# Designing an antibody Fv against a BetR-domain protein

The target is a Bifidobacterium protein containing a transcription regulator BetR N-terminal domain. The binding site is built from helices and neighbouring loops, with both charged and nonpolar side chains.

Target sequence: MNYLSLNKLAVSNIRALLGARRESIEALAGATKIPLSTLKRRLLNKSPFTLEEIEQIAKHFAVAASDLISPSIAIPALAEGKVA

Starting Fv: VH: QVQLQQSDAELVKPGASVKISCKASGYPFTIYLMHWAKQKPEQGLEWIGYIFPYSGITKYNEKFKGKATLTADKSSSTAYMQLNSLTSEDSAVYFCKRHISEHWGQGTTLTVSS VL: DIQMTQSPASLSVSVGETVTITCRASENVYGNVAWYQQKQGKSPQLLVYAASKLEDGVPSRFSGSGSGTQYSLKINSLQSEDFGSYYCQHYPGGPETFGGGTRLEIK

Predicted complex (target, then binder):
Amino acid sequence: MNYLSLNKLAVSNIRALLGARRESIEALAGATKIPLSTLKRRLLNKSPFTLEEIEQIAKHFAVAASDLISPSIAIPALAEGKVA
Amino acid sequence: QVQLQQSDAELVKPGASVKISCKASGYPFTIYLMHWAKQKPEQGLEWIGYIFPYSGITKYNEKFKGKATLTADKSSSTAYMQLNSLTSEDSAVYFCKRHISEHWGQGTTLTVSS
Amino acid sequence: DIQMTQSPASLSVSVGETVTITCRASENVYGNVAWYQQKQGKSPQLLVYAASKLEDGVPSRFSGSGSGTQYSLKINSLQSEDFGSYYCQHYPGGPETFGGGTRLEIK
Repeated sequence: MNYLSLNKLAVSNIRALLGARRESIEALAGATKIPLSTLKRRLLNKSPFTLEEIEQIAKHFAVAASDLISPSIAIPALAEGKVA
Repeated sequence: QVQLQQSDAELVKPGASVKISCKASGYPFTIYLMHWAKQKPEQGLEWIGYIFPYSGITKYNEKFKGKATLTADKSSSTAYMQLNSLTSEDSAVYFCKRHISEHWGQGTTLTVSS
Repeated sequence: DIQMTQSPASLSVSVGETVTITCRASENVYGNVAWYQQKQGKSPQLLVYAASKLEDGVPSRFSGSGSGTQYSLKINSLQSEDFGSYYCQHYPGGPETFGGGTRLEIK
């Protein structure tokens, strides 16, 4: 069965939000207090997010933590056009 | 083509309320913050707040809490700003704008006059 | 809330000169600064985002720079169409505010 893991959904949604907000990974790391190297590894699917990291990122983007692990943010943006 | 079309100019009396609309087209409405700004003649831009249409979560400039209420209708891709208890100090041009982009509404002129 | 202190408030310059406008944030904004140009009677237009990235279609004589709390917009070889008002704005992560603006007048 091929389905998106919750961590892969989080990466996809966070990348879509970074694009829509015109925000760098460095700025996200600074704002969330997640070490930059750690955040880069998360966004490359090389290690999973912790729940605390998901919570801080969700607060930063003004979404619920559950939204970051659902398909509804990134999939609609891809269907309607490119995300920056 | 991305477009933000605002509702027409309003002339209202003090104490009234007004609801300004901003219809979006040509882009994925729900994933971009929609901001509102105020500008009096010959003056600078004043940020009112934003709404994230996906979540409905809003953030406001403290000066506009209680004055402005931001909403969005995902099904019609329309953002709204309601301004309450209007006074002459609320007379201005109001803009909607997509987050950090070239796409601004054309502005809605509000005149509050007795 | 983060405050953006923009300077100068106004500036009279000649065509061909180089202009620098600055914004100071009250705390670190991690390079999330945008610059807008507004011509009289029109909606503002984005010039620069993420401190230094030029929006598509903006002339290369415009450039942005800065980090931490200090940011600037530079206009090389000013053209007559560059007069108007300029605003900085910080984003995201909290209430987003504009700088007070800089009115650029052609001498």

Numbering is sequential along each chain rather than by an antibody scheme. Binder residues are labelled VH or VL. All structures and outcomes here come from computation, not from experiment.

In the starting model, VH CDR-H2 covers target L17, A62, V63, D67, S72 and I73, while residues from both chains gather around target R21 and R22. Each variant is made from, and compared with, the best design so far, called the parent.

## 1. VL Y49D and VL E55Q

This variant underperforms the parent in silico. Framework residue VL Y49 rests against target R22, which forms a salt bridge with VL E55 in CDR-L2. After mutation, VL D49 takes over the bridge, VL Q55 has no stable contact, and the positive VH R98 lies near the arginine. Relocating the acid apparently fails to replace the original pairing of ring and charge, though the two effects cannot be separated.

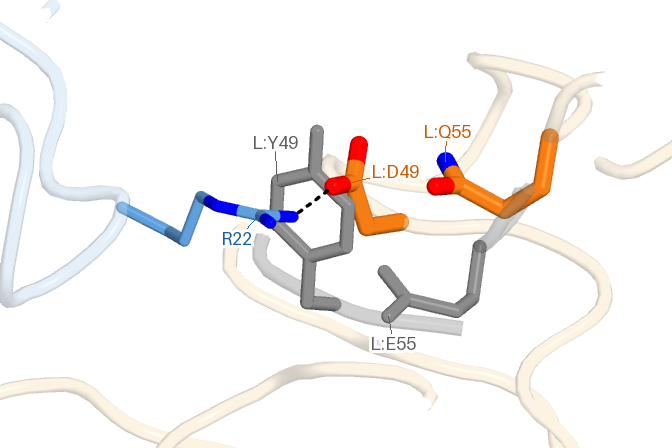
VL Y49D and E55Q beside target R22, with old side chains in gray, new ones in orange and target residues in blue. Only one of the repeated predictions is pictured each time, with dashes for its possible hydrogen bonds; a bond that most other predictions lack is treated as absent in the text.

## 2. VH L33D and VL P92H

Together these mutations underperform by a wide margin in silico. In CDR-H1, VH L33 lies against target R21, and the aspartate forms a salt bridge instead. In CDR-L3, VL P92 touches target E23, whereas the histidine only grazes target A27. VH S55 also loses its hydrogen bond to the target A62 backbone. Either mutation could be responsible, and the new bridge does not compensate.

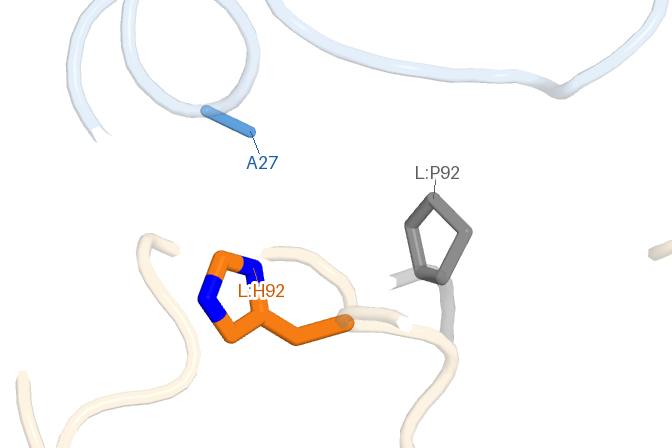
VL P92H near target A27, with the old binder superimposed on the new pose.

## 3. VH S55D

VH S55D underperforms in silico. The CDR-H2 serine hydrogen-bonds to the backbone of target A62, but aspartate only brushes target A62 and V63. The backbone bond from VH I100 to target R22 disappears too. A hydroxyl can donate a hydrogen bond where a carboxylate cannot, which may explain the loss.

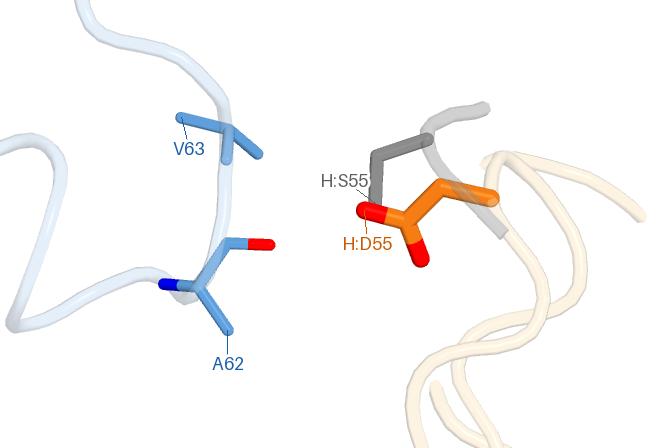
VH S55D beside target A62 and V63.

## 4. VH I57V and VL Y49F

In silico, this pair is level with the parent, which is retained. Valine preserves the CDR-H2 contact with target A62, and phenylalanine still lies against target R22, so the lost methyl and hydroxyl groups seem dispensable. VH R98 again approaches target R22, suggesting that this proximity alone does not explain variant 1.

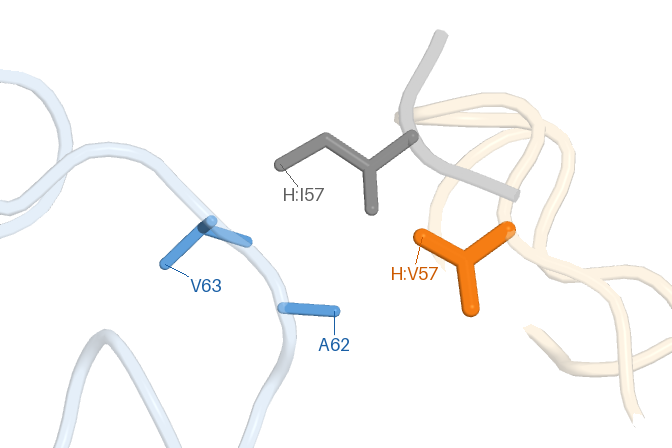
VH I57V with target A62 and V63.

## 5. VH L33N

The asparagine variant underperforms the parent in silico. Leucine's contact with target R21 is gone, with nothing stable in its place, and VH S55 loses its bond to target A62. Arginine has a hydrocarbon stem beneath its charged tip, which a nonpolar neighbour probably suits better than an amide does.

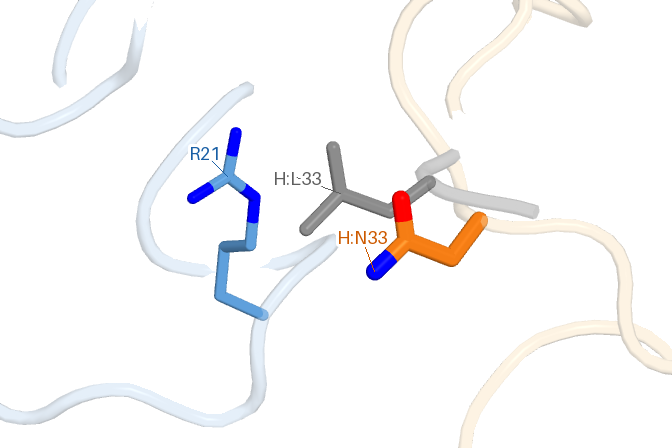
VH L33N next to target R21.

## 6. VH I100V

VH I100V performs about the same in silico and is not carried forward. At this CDR-H3 position, both residues nestle against target R22 and bond to it through their own backbone. Valine, also branched and nonpolar, appears to be large enough.

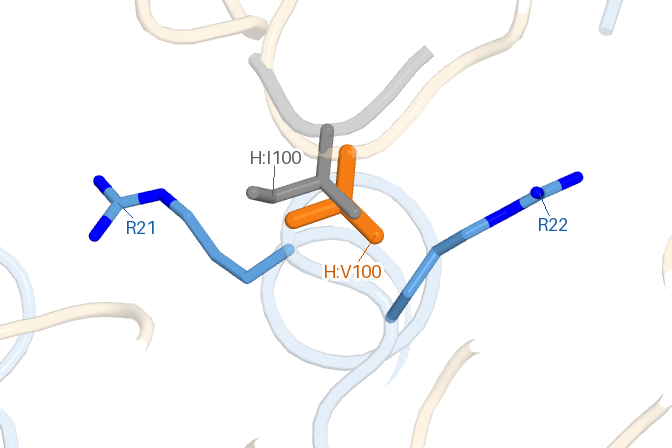
VH I100V near target R21 and R22.

## 7. VH H99Y

This mutation underperforms heavily in silico. VH H99 in CDR-H3 both leans on target R21 and hydrogen-bonds to its backbone. Tyrosine keeps the contact but loses the bond, probably because its hydroxyl cannot sit where a histidine ring nitrogen does.

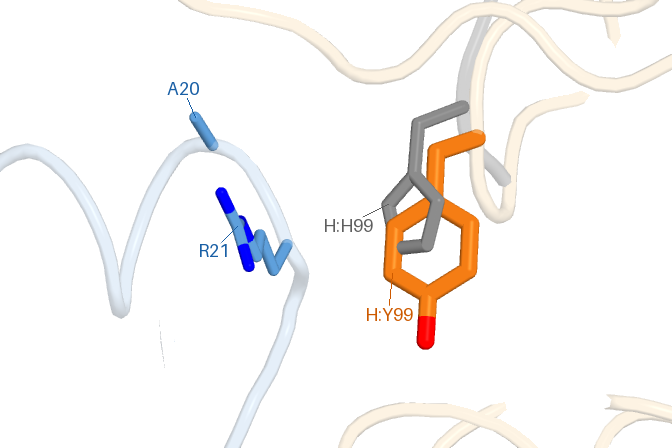
VH H99Y beside target A20 and R21.

## 8. VL Y91D

With VL Y91D, the Fv greatly underperforms in silico. The CDR-L3 tyrosine touches target R22 and hydrogen-bonds to its backbone. The variant cannot be placed reliably on the target, so its contacts are unknown. Aspartate plausibly lacks the reach and donor group to stand in for tyrosine.

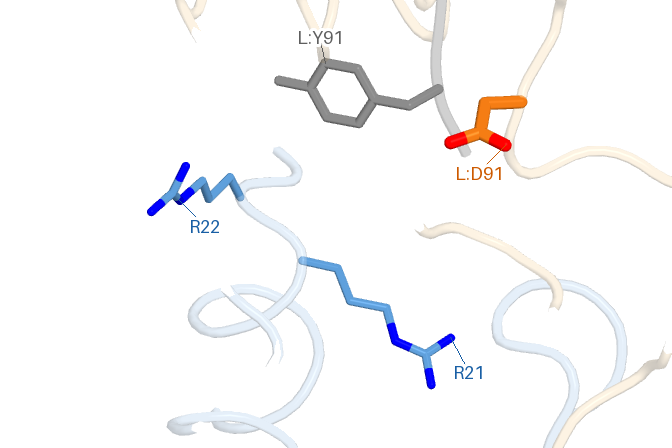
VL Y91D with target R21 and R22.

## 9. VL P92L and VL P95L

The double mutant outperforms in silico and becomes the parent. VL P92 had touched target E23 and VL P95 had no stable contact; neither leucine engages the target consistently. The contacts therefore do not explain the gain. Removing two prolines may let CDR-L3 settle differently, but neither mutation can be credited individually.

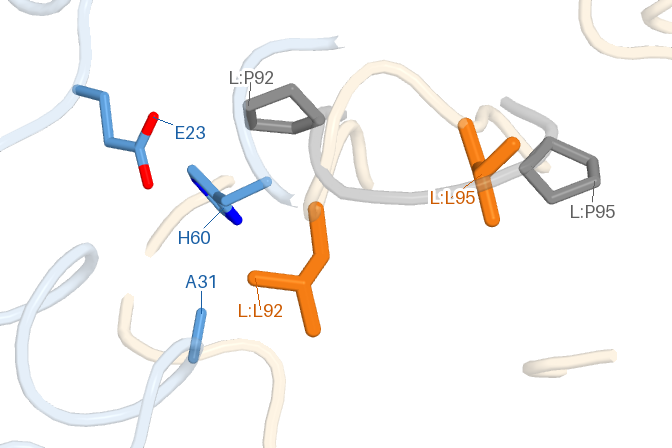
VL P92L and P95L with target E23, A31 and H60.

## 10. VH L33D and VH H99Q

This combination strongly underperforms the new parent in silico. Both original residues contact target R21, and VH H99 also bonds to its backbone. The variant's binding geometry is too uncertain to read. Replacing two partners of the same arginine may undermine the site, though their shares of the loss are unknown.

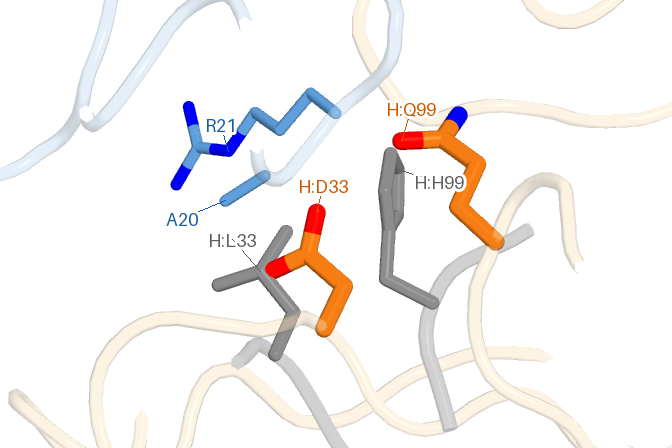
VH L33D and H99Q near target A20 and R21.

## 11. VL Y49E

In silico, VL Y49E underperforms severely. The tyrosine that flanks target R22 is removed, and no dependable model of the complex emerges. Alongside variants 1 and 4, this suggests that the position favors an aromatic ring over an acid, even next to a positive charge.

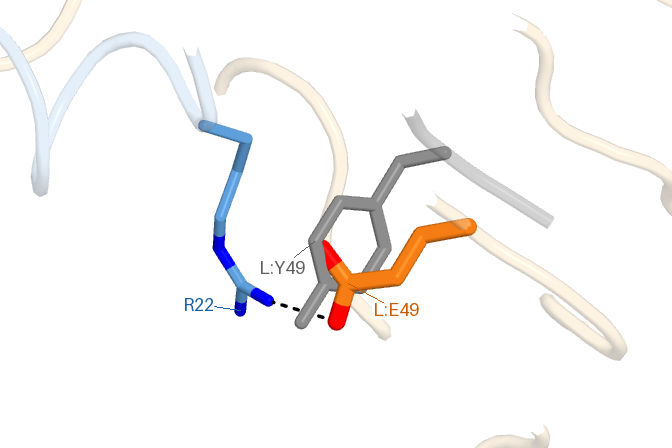
VL Y49E beside target R22.

## 12. VL Y91W

Tryptophan here underperforms tyrosine in silico. The hydrogen bond moves from the backbone of target R22 to that of target R21. Keeping a ring and a donor may be why the loss is smaller than with aspartate, but the donor's exact placement seems to matter.

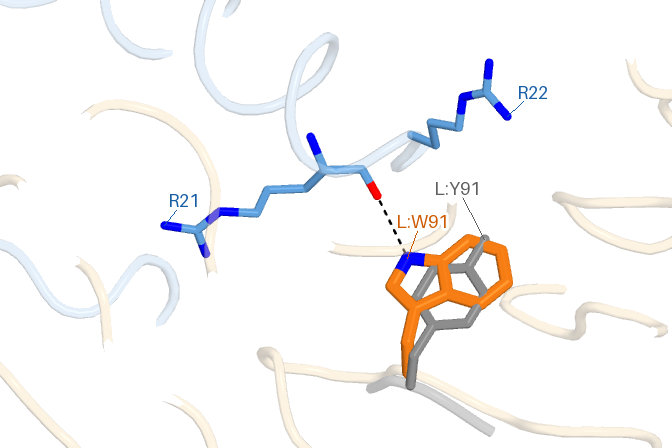
VL Y91W near target R21 and R22.

## 13. VH Y54P

The proline variant underperforms by a large margin in silico. In the parent, this CDR-H2 tyrosine lies against target V63 and D67 and hydrogen-bonds to the latter. Proline makes no lasting contact, and VH S55 loses its bond to target A62. Besides removing the ring and hydroxyl, proline may distort the loop.

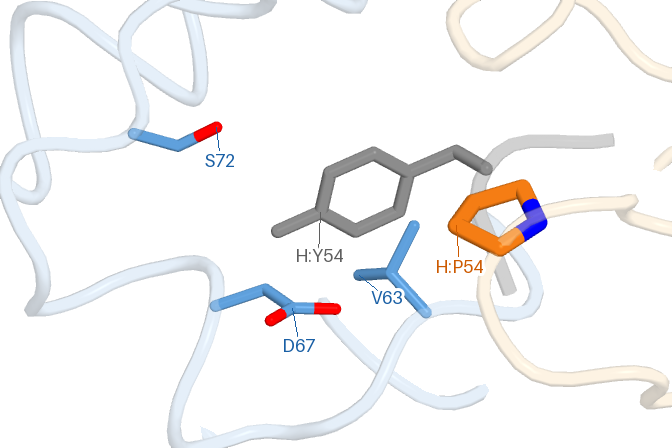
VH Y54P with target V63, D67 and S72.

## 14. VL Y91Q

VL Y91Q sharply underperforms the parent in silico. The bond to the target R22 backbone is lost, and glutamine finds no stable partner. It can donate hydrogen bonds, so the result suggests that tyrosine's length and rigidity are needed to position the donor.

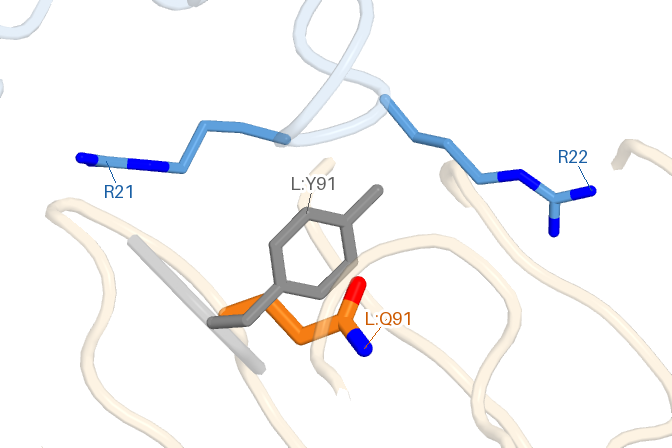
VL Y91Q beside target R21 and R22.

## 15. VL N32S

This variant outperforms in silico and takes over as the parent, retaining both CDR-L3 leucines. The CDR-L1 asparagine grazes target R22, E23 and A27, while serine brushes only target A27. A smaller side chain might ease crowding, but no new contact accounts for the improvement.

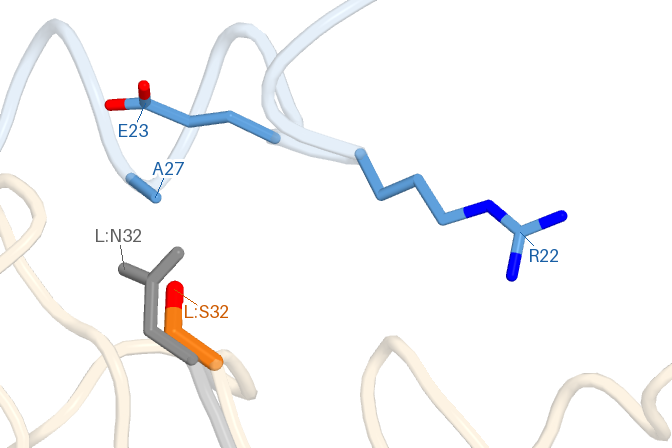
VL N32S near target R22, E23 and A27.

## 16. VH L33E

Glutamate at this position greatly underperforms in silico. It keeps leucine's contact with target R21 and adds a salt bridge. Contacts also appear between VH I31 and target A77, VH F52 and target R21, and VL L92 and target A27, but VH I100 loses its backbone bond to target R22. Every polar replacement of VH L33 tried, alone or paired, does worse, perhaps because shielding such a group from water costs more than it returns.

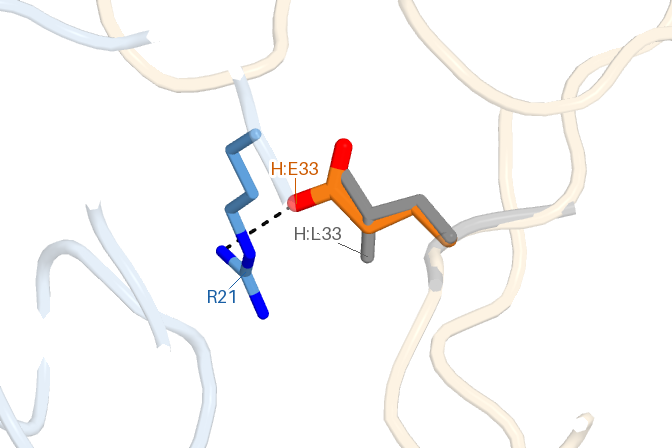
VH L33E next to target R21.

## 17. VH Y50L and VH I100T

The pair underperforms the parent dramatically in silico. VH Y50 in CDR-H2 touches target A62, but leucine does not hold that contact. Threonine only skims target R22, losing isoleucine's close fit and backbone bond. VH F52 also loses target A62, and VH Y54 loses its contact with target V63 and its bond to target D67. Two parts of the interface appear to loosen, and neither mutation can be singled out.

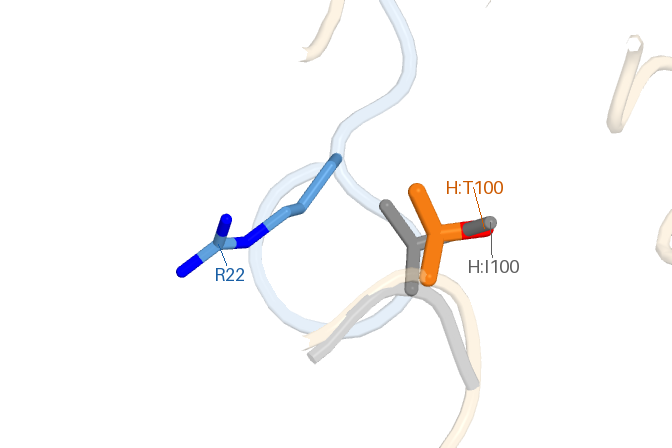
VH I100T beside target R22.

## What this target wants from a binder

The best design is variant 15, carrying VL N32S, P92L and P95L. It far outperforms the starting Fv in silico, and its interface is predicted with confidence.

Final Fv: VH: QVQLQQSDAELVKPGASVKISCKASGYPFTIYLMHWAKQKPEQGLEWIGYIFPYSGITKYNEKFKGKATLTADKSSSTAYMQLNSLTSEDSAVYFCKRHISEHWGQGTTLTVSS VL: DIQMTQSPASLSVSVGETVTITCRASENVYGSVAWYQQKQGKSPQLLVYAASKLEDGVPSRFSGSGSGTQYSLKINSLQSEDFGSYYCQHYLGGLETFGGGTRLEIK

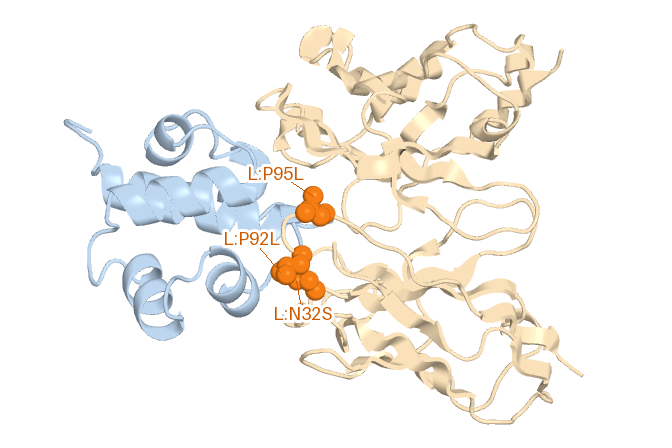
The whole final complex, with the target in pale blue, the binder in pale orange and side chains that differ from the start as orange spheres.

Around target R21 and R22, the predictions favor close-fitting side chains and backbone hydrogen bonds. Target R21 is best served by nonpolar VH L33 and by VH H99, which bonds to its backbone. Target R22 suits an aromatic ring at VL 49, isoleucine or valine at VH 100, and tyrosine at VL 91, with VL E55 supplying a salt bridge.

On the patch around target A62 and V63, the predictions favor keeping the aromatic VH Y50, F52 and Y54, with VH Y54 bonding to target D67 and S72. VH 55 suits serine's small hydroxyl, and VH 57 accepts isoleucine or valine. At the margins, serine at VL 32 and the leucine pair at VL 92 and 95 are favored, although they make little direct contact.

The predictions argue against proline at VH 54, against giving up the backbone bonds of VH S55, VH H99 and VL Y91, and against adding acids simply because arginines are nearby. Every variant that introduces an acid underperforms in silico, even when a new salt bridge forms.